The site on the sulfur reduction protein DsrE poses a problem of mixed chemistry. Its helices expose aromatic and aliphatic side chains, with acids and lysines close by, so an antibody Fv must cover greasy surface without stranding a charge.

Target: MSLERQKKLVILQTSGLDTPFRLPSPFFIATAAAAMEMEAIMVFTAKGCGILKKGEAAKVLIKKGGKSIAYFLNLALDAGVKFYYCQPGLELMDMSADELIKEVDGVIGAAAFVDMVQEADIVLTF

Starting binder: VH: EVQLVESGGGLVQPGGSLRLSCAASGFSLDDYGTHWVRQAPGKGLEWVASIFPEYDFIYYADSVKGRFTISADTSKNTAYLQMNSLRAEDTAVYYCARQDFGRGLDYWGQGTLVTVSS VL: DIQMTQSPSSLSASVGDRVTITCRASQSNPKGLAWYQQKPGKAPKLLIYSVDDLQSGVPSRFSGSRSGTDFTLTISSLQPEDFATYYCQQQQFMILTFGQGTKVEIK

Computed backbone of the complex, before any changes:
């Protein structure tokens, strides 16, 4: 009898493409959580919203000759990681929602985020 | 040019073993997912196994779990499917296919025929 | 496990017809449905990924759409070279599921 409910991991992604060496870890950790059959969610805010702008992650390499941020983003998408963004974060970046990749699952506000993390087993911020 | 070439198919008796190879060129297996998909004569497509070598993610269809082993040798840019305890229902053309992350199976090999018969 | 029910199993149509093929998924998957074309004796060819993204080199007469758990491949004006079998495919984690296939025959 399986009585274990699905565990939930939530990442609040605040850093963006201006600090590329910070970015592989959150995507890889979310991917690993999804591979472990957890519900894995990334919530993008502040400069993190810039990662979700169409085409931008592909332009940024971790290091010379290395993988782009898009490699890690696409791996997380294939693993079933859910992506949400914060509307004020888009506004600070002078972006609109139609500039985002289509794989974004939705928008989340502060109250909804707090409700989400109250139900989460693991909460990380990058 | 991106290419995948399967080899190792043939006729084998039930209970026997066979090792399939999928030699890749034009890209590194380390950067992509590799899938084995089979098709029995006159039937549809059936997923068999997957490997993502860089992260060591390996998955099998229930119908082959415990009998088949997928692996990769990234130094040879080749994936393998070791098939043990073969059954008549394993008779199929076996394709290997590449998956670009966030996309579908964009490149497929020509397939290699495996026939399991007395 | 995700189940994919593809319909119809076969159809006949004339050159120039609008053709629609449907896959129904047993559960919602917002990110990963692809469509493949397979001609006899050949490997499958990717047509559409992520529900509605056209693979490079695929003619624009092919399109994909979604309504809930129902996914549709449309060929707006059937051409003689479109005689083939079509498969939908979904992925959950690293597990792939194919539909049963739809054979398109030219009248």
């Amino acid at each position: 009898m399986s009585l274990e409910r699905q565990k939930k991991l939530v990442i609040l992604q605040t850093s963006g493409l201006d600090t590329p060496f910070r970015l592989p870890s959150p995507f890889f950790i979310a991917t690993a959580a999804a591979a472990m059959e957890m519900e894995a969610i990334m919530v993008f805010t502040a400069k993190g919203c810039g990662i979700l702008k169409k085409g931008e992650a592909a332009k940024v390499l971790i290091k010379k000759g290395g993988k782009s941020i898009a490699y890690f983003l696409n791996l997380a998408l294939d693993a079933g990681v859910k992506f949400y963004y914060c509307q004020p974060g888009l506004e600070l970046m002078d972006m609109s929602a139609d500039e985002l990749i289509k794989e974004v699952d939705g928008v989340i506000g502060a109250a909804a985020f707090v409700d989400m993390v109250q139900e989460a087993d693991i909460v990380l911020t990058f | 040019e991106v290419q995948l070439v399967e080899s190792g198919g043939g006729l084998v008796q039930p209970g026997g073993s066979l090792r399939l190879s999928c030699a890749a060129s034009g890209f590194s297996l380390d950067d992509y997912g590799t899938h084995w998909v089979r098709q029995a004569p006159g039937k549809g497509l059936e997923w068999v196994a997957s490997i993502f070598p860089e992260y060591d993610f390996i998955y099998y269809a229930d119908s082959v779990k415990g009998r088949f082993t997928i692996s990769a040798d990234t130094s040879k840019n080749t994936a393998y499917l070791q098939m043990n305890s073969l059954r008549a229902e394993d008779t199929a053309v076996y394709y290997c296919a590449r998956q670009d992350f966030g996309r579908g199976l964009d490149y497929w090999g020509q397939g290699t025929l495996v026939t399991v018969s007395s | 496990d995700i189940q994919m029910t593809q319909s119809p199993s076969s159809l006949s149509a004339s050159v120039g017809d609008r053709v629609t093929i449907t896959c129904r998924a047993s559960q919602s998957n917002p990110k990963g449905l692809a469509w493949y074309q397979q001609k006899p004796g050949k490997a499958p060819k990717l047509l559409i990924y992520s529900v509605d993204d056209l693979q490079s080199g695929v003619p624009s007469r092919f399109s994909g759409s979604r309504s809930g758990t129902d996914f549709t491949l449309t060929i707006s004006s059937l051409q003689p070279e479109d005689f083939a079998t079509y498969y939908c495919q979904q992925q959950q984690f690293m597990i792939l599921t194919f539909g049963q296939g739809t054979k398109v025959e030219i009248k």

All structures and binding effects here are computed, not measured. Binder residues are marked HC (heavy chain) or LC (light chain) and numbered sequentially along each chain; unmarked residues are the target's. The parent sequence is the best design so far.

## Design 1

Problem: LC Tyr49 grazes Lys102, while LC Asp53 forms a salt bridge with it, close to Glu103. Would LC Y49A with LC D53G make the complex more or less stable?

Solution: Much less stable, by prediction, with no reliable pose. Losing the charge pair and the neighbouring ring may leave Lys102 poorly held.

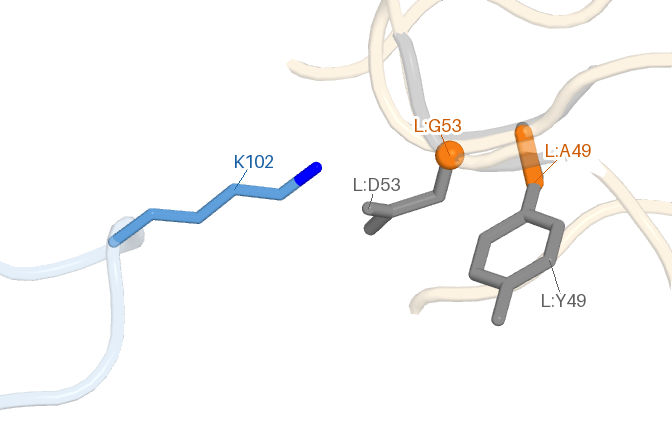
LC D53G and LC Y49A are overlaid on the parent pose near Lys102, with old side chains gray, new ones orange and target residues blue. These views use one predicted model apiece and draw its polar contacts as dashes; the description keeps to bonds found in a majority of the models.

## Design 2

Problem: HC Tyr59 brushes Ala35, and HC Phe101 rests against Tyr71, Asn74, Leu75 and Asp78. Predict the consequence of HC Y59E with HC F101H.

Solution: Probably far weaker engagement. No convincing complex forms, perhaps because both replacements bring polarity to largely nonpolar surface.

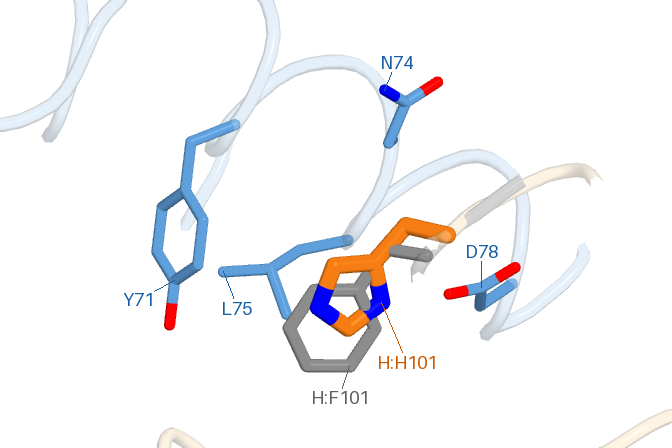
HC F101H is shown with Tyr71, Asn74, Leu75 and Asp78.

## Design 3

Problem: HC Tyr55 contacts Phe28, Tyr71 and Leu75, and HC Phe57 covers Thr31 and Ala35. With HC Y55F and HC F57S, is binding tighter or looser?

Solution: Tighter, in the model, and both substitutions carry forward. HC Phe55 shifts onto Thr31 and Ala32, HC Ser57 makes no lasting contact, and HC Asp31 gains a salt bridge with Lys67. Without its hydroxyl, the ring may sit more easily on this helix.

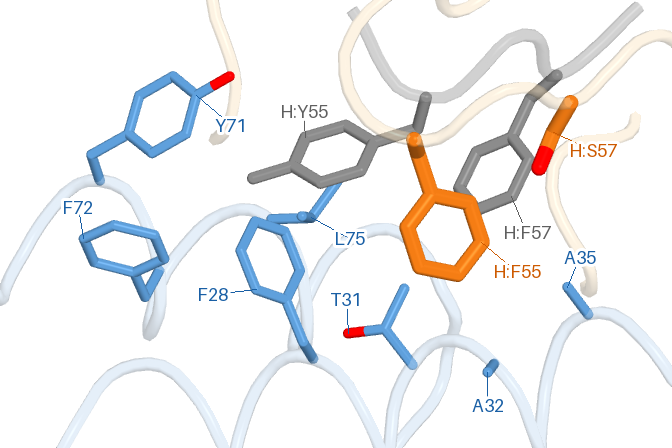
HC Y55F and HC F57S are shown with Phe28, Thr31, Ala32, Ala35, Tyr71 and Leu75.

## Design 4

Problem: HC Asp31 pairs with Lys67, and the HC Gly102 backbone hydrogen-bonds to Asp78. LC Lys31 pairs with Asp105 and bonds to the backbones of Val81 and Glu103. Are HC D31N, HC G102P and LC K31D together harmful or helpful?

Solution: Predicted to be very harmful, leaving no dependable pose. Likely reasons are that proline lacks a backbone NH and that both salt bridges go, one replaced by repulsion.

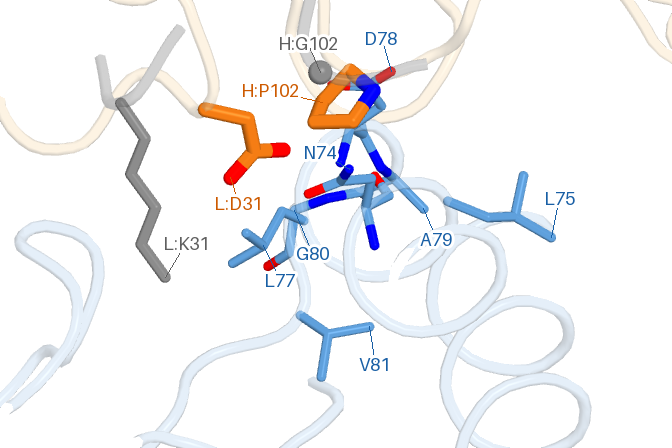
LC K31D and HC G102P are overlaid on the parent pose near Leu77, Asp78 and Val81.

## Design 5

Problem: HC Phe52 has no stable contact, HC Glu54 pairs with Lys67 and touches Tyr71, and HC Gln99 hydrogen-bonds to Asp78. Would HC F52N, HC E54D and HC Q99K bind better or worse?

Solution: Better, as computed, and all three join the parent sequence. HC Asn52 stays free, HC Asp54 trades Lys67 for a hydrogen bond to Tyr71, and HC Lys99 forms a salt bridge with Asp78. That charge pair plausibly helps, though it is not tested alone.

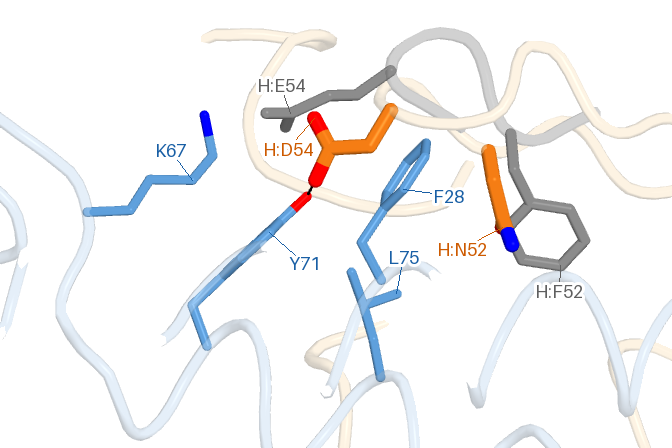
HC E54D and HC F52N are shown with Phe28, Lys67, Tyr71 and Leu75.

## Design 6

Problem: HC Phe55 now lies on Phe28 and Thr31. Lys102 bonds to the LC Ser50 backbone and pairs with LC Asp52. How do HC F55G, LC S50N and LC D52E affect stability?

Solution: It is expected to fall sharply, and no clear pose emerges. Glycine removes a packing ring, and the longer acid may fit Lys102 poorly.

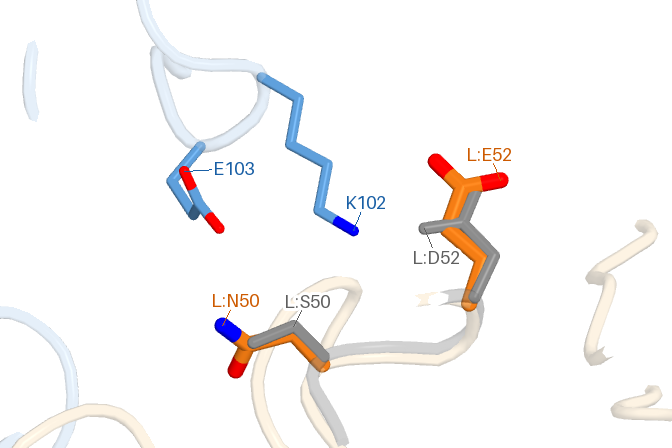
LC S50N and LC D52E are overlaid on the parent pose near Lys102 and Glu103.

## Design 7

Problem: HC Phe55 touches Phe28 and Thr31, while HC Lys99 and HC Gly102 both hold Asp78. Predict the effect of HC F55L, HC K99D and HC G102L.

Solution: Probably much weaker engagement, without a trustworthy pose. An acid facing Asp78 should repel it, and leucine may crowd the glycine's place.

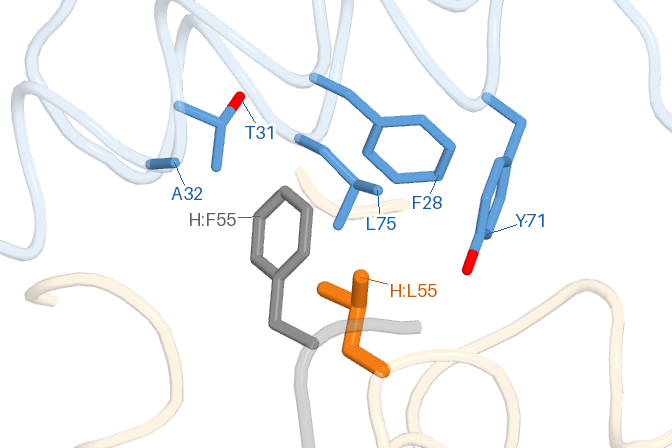
HC F55L is shown with Phe28, Thr31, Ala32, Tyr71 and Leu75.

## Design 8

Problem: HC Asn52 is free, HC Phe55 meets Phe28 and Thr31, and HC Lys99 pairs with Asp78. Do HC N52L, HC F55Y and HC K99Q tighten or loosen binding?

Solution: They loosen it, the prediction says. HC Leu52 only skims Leu75, HC Tyr55 loses steady contact, and HC Gln99 offers Asp78 just a hydrogen bond. Lost packing and lost charge may both contribute.

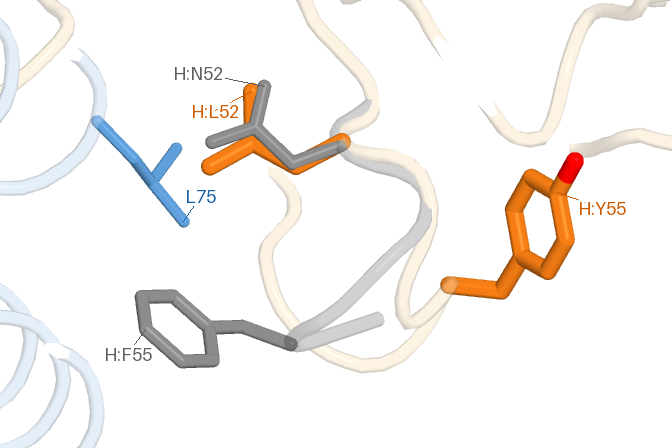
HC F55Y and HC N52L are shown near Leu75, with the parent overlaid on the new pose.

## Design 9

Problem: HC Phe101 sits on Tyr71, Asn74 and Leu75, and LC Asp52 pairs with Lys102. Is HC F101S with LC D52W harmful or helpful?

Solution: Severely harmful in the calculation, which finds no credible pose. Serine presumably cannot cover the ring's patch, and tryptophan cannot form the salt bridge.

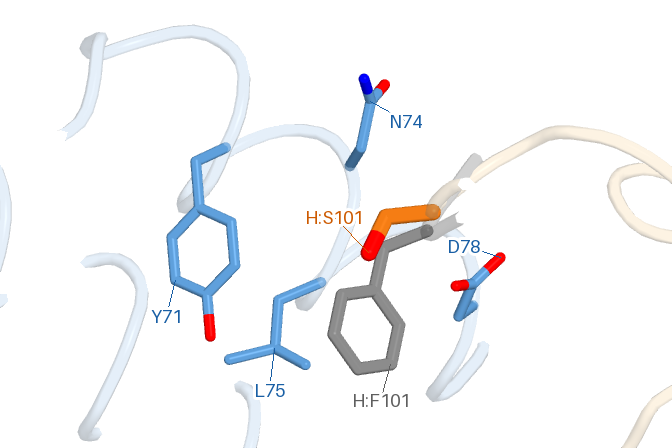
HC F101S is shown with Tyr71, Asn74, Leu75 and Asp78.

## Design 10

Problem: HC Phe101 covers Tyr71, Asn74 and Leu75, and LC Phe93 touches Ala34 and Ala79. Would HC F101Y with LC F93Y bind better or worse?

Solution: Neither; predicted binding is about the same, and the parent sequence stays. HC Tyr101 keeps its partners and adds Asp78, while LC Tyr93 retains only Ala79. Keeping the rings seems to preserve most of the packing.

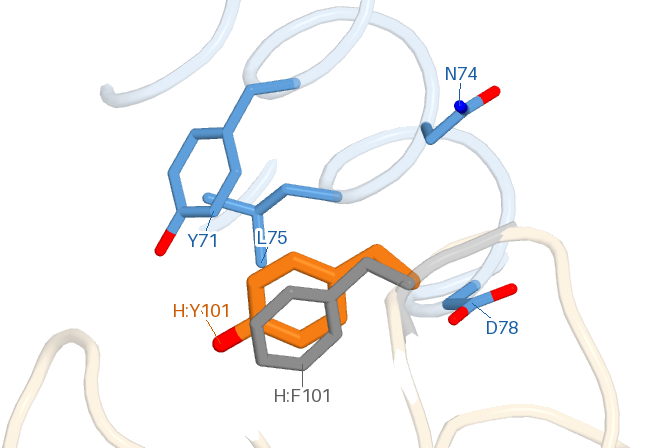
HC F101Y is shown with Tyr71, Asn74, Leu75 and Asp78.

## Design 11

Problem: HC Phe55 contacts Phe28 and Thr31, HC Tyr59 grazes Ala35, and HC Gly102 bonds to Asp78. Would HC F55L, HC Y59H and HC G102N stabilize or destabilize the complex?

Solution: The modelled complex is less stable. HC Leu55 adds Leu75, and HC Asn102 keeps Asp78 while reaching Asn74, Leu77 and Glu103. HC His59 lets go, and packing on Tyr71 and Asp78 thins elsewhere. These mixed changes do not clearly explain the decline.

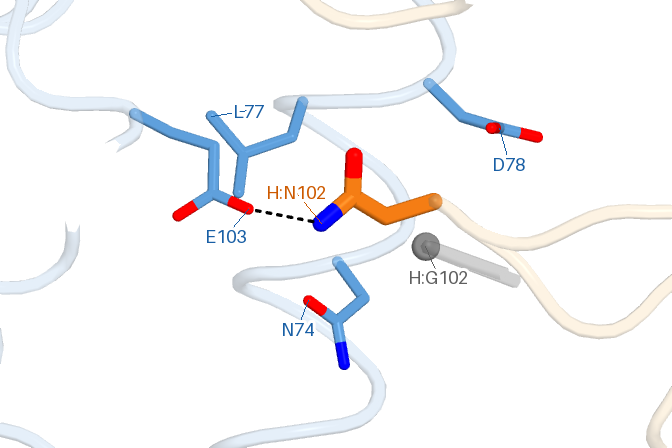
HC G102N is shown with Asn74, Leu77, Asp78 and Glu103.

## Design 12

Problem: HC Asp54 hydrogen-bonds to Tyr71, HC Phe55 meets Phe28 and Thr31, and LC Pro30 is free. Predict the result of HC D54E, HC F55Y and LC P30R.

Solution: Probably weaker engagement. HC Glu54 touches Tyr71 without the hydrogen bond, and HC Tyr55 keeps only Phe28. LC Arg30 merely brushes Val104 and Asp105, apparently too little to compensate.

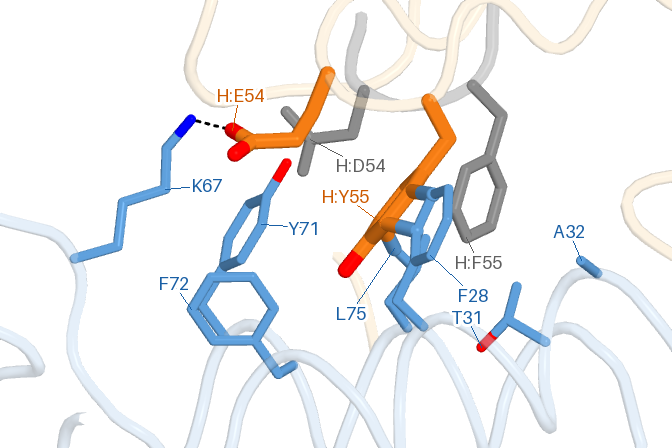
HC D54E and HC F55Y are shown with Phe28, Thr31, Lys67 and Tyr71.

## Design 13

Problem: HC Asp54 bonds to Tyr71, HC Phe101 lies on Tyr71, Asn74 and Leu75, and LC Asp53 pairs with Lys102. With HC D54K, HC F101R and LC D53Y, is binding tighter or looser?

Solution: Far looser, by prediction, with no settled pose. Positive charge near Lys67, a charge on the nonpolar patch and a lost salt bridge could each be responsible.

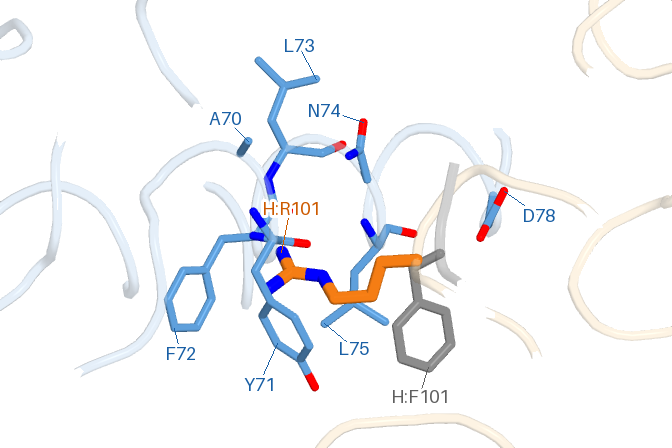
HC F101R is overlaid on the parent pose near Tyr71, Asn74, Leu75 and Asp78.

## Design 14

Problem: HC Asp54 holds Tyr71, HC Phe55 touches Phe28 and Thr31, and HC Lys99 pairs with Asp78. Are HC D54E, HC F55Y and HC K99Q harmful or helpful?

Solution: Computed to be very harmful. HC Glu54 regains Lys67, HC Tyr55 contacts Phe28 and Tyr71, and HC Gln99 hydrogen-bonds to Asp78. The drop exceeds that of design 12, which keeps HC Lys99, suggesting that this charge matters, although LC position 30 also differs.

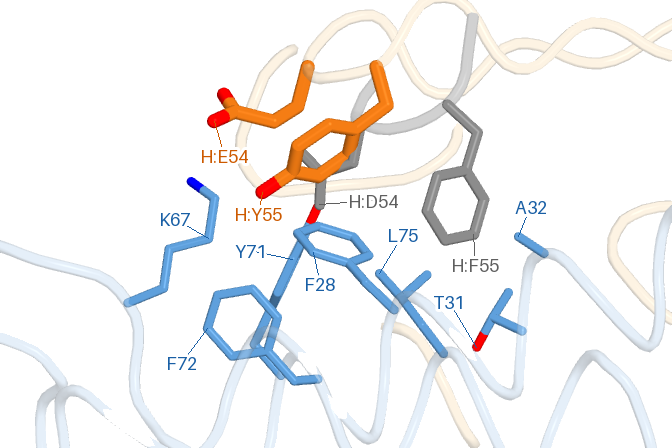
HC D54E and HC F55Y are shown with Phe28, Thr31, Lys67 and Tyr71.

## Design 15

Problem: HC Phe101 rests on Tyr71, Asn74 and Leu75, HC Gly102 bonds to Asp78, and LC Gln92 is free. Would HC F101N, HC G102P and LC Q92P bind better or worse?

Solution: Much worse, the model indicates, and it cannot place the binder reliably. The ring and backbone NH both disappear, and the prolines may distort their loops.

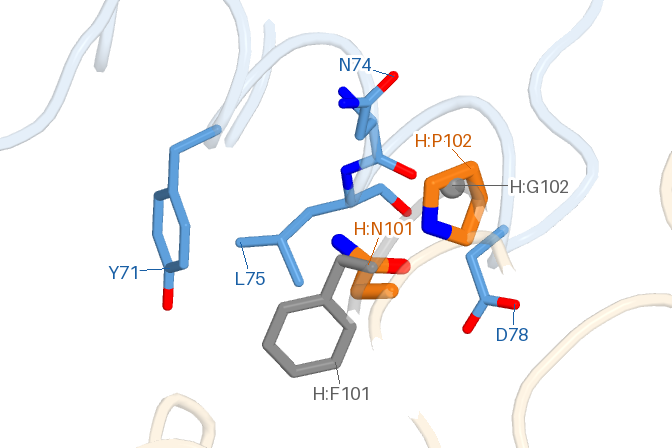
HC F101N and HC G102P are shown with Tyr71, Asn74, Leu75 and Asp78.

## Design 16

Problem: HC Ser57 and LC Gln92 lack steady contacts, while LC Phe93 touches Ala34 and Ala79. Would HC S57F, LC Q92M and LC F93V make the complex more or less stable?

Solution: More stable, as predicted, and all three carry forward. HC Phe57 spans Phe28, Thr31, Ala32 and Leu75, LC Met92 lies against Leu77 and Glu103, and LC Val93 just grazes Asp78. The new packing likely outweighs HC Asp54 releasing Tyr71 and HC Phe55 leaving Phe28.

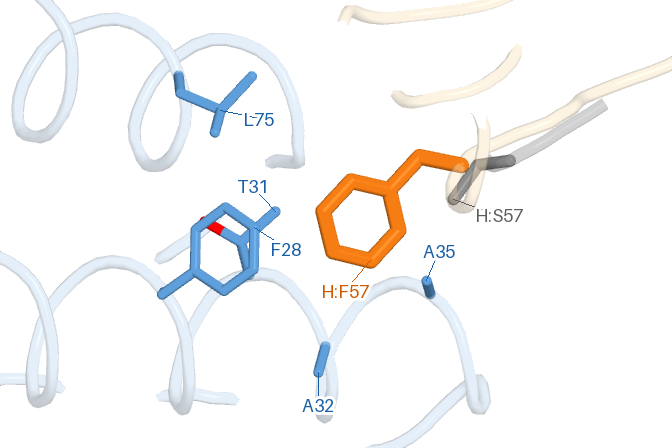
HC S57F is shown with Phe28, Thr31, Ala32, Ala35 and Leu75.

## Design 17

Problem: HC Asn52 now touches Leu75, and the backbones of HC Gly102 and LC Ser50 bond to Asp78 and Lys102, respectively. Predict the consequence of HC N52G, HC G102L and LC S50G.

Solution: Probably far weaker engagement. LC Gly50 keeps its bond, but HC Gly52 loses Leu75, and HC Leu102 gives up Asp78 for Leu77. LC Met92 loses Leu77, so the leucine may be displacing it.

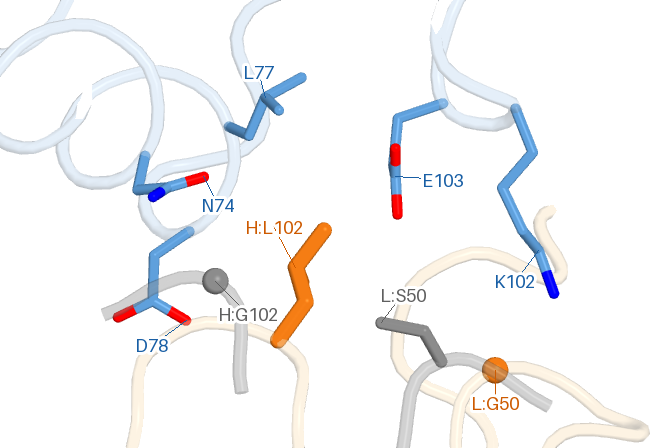
HC G102L and LC S50G are shown with Asn74, Leu77, Asp78, Lys102 and Glu103.

## What the target wants

Design 16 is the best overall, with a confidently modelled interface and far better predicted binding than the start.

Final binder: VH: EVQLVESGGGLVQPGGSLRLSCAASGFSLDDYGTHWVRQAPGKGLEWVASINPDFDFIYYADSVKGRFTISADTSKNTAYLQMNSLRAEDTAVYYCARKDFGRGLDYWGQGTLVTVSS VL: DIQMTQSPSSLSASVGDRVTITCRASQSNPKGLAWYQQKPGKAPKLLIYSVDDLQSGVPSRFSGSRSGTDFTLTISSLQPEDFATYYCQQQMVMILTFGQGTKVEIK

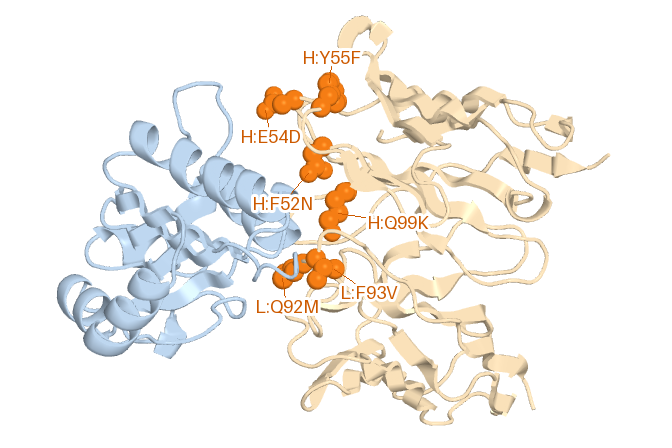
The final complex shows the target in pale blue, the binder in pale orange and side chains that differ from the start as orange spheres.

The predictions favor nonpolar cover for the helices: Phe at HC 57 over Phe28, Thr31, Ala32 and Leu75, and Phe or Tyr at HC 101 over Tyr71, Asn74 and Leu75. HC Asn52, HC Tyr59 and LC Met92 extend that cover to Leu75, Ala35 and Leu77.

Around it, they favor matched polar partners: LC Lys31 for Asp105 and the nearby backbone, LC Asp52 and LC Asp53 for Lys102, and backbone hydrogen bonds from HC Gly102 to Asp78, LC Ser50 to Lys102 and HC Asp30 to Lys67. HC Phe55 and HC Lys99 also accompany gains, though neither is a steady contact in the final model.

Because the substitutions come in groups, individual blame is uncertain. Still, the predictions argue against small or charged residues or histidine at HC 101, replacing HC Gly102, restoring Tyr at HC 55, placing acids opposite Asp78 or Asp105, and removing the acids that hold Lys102.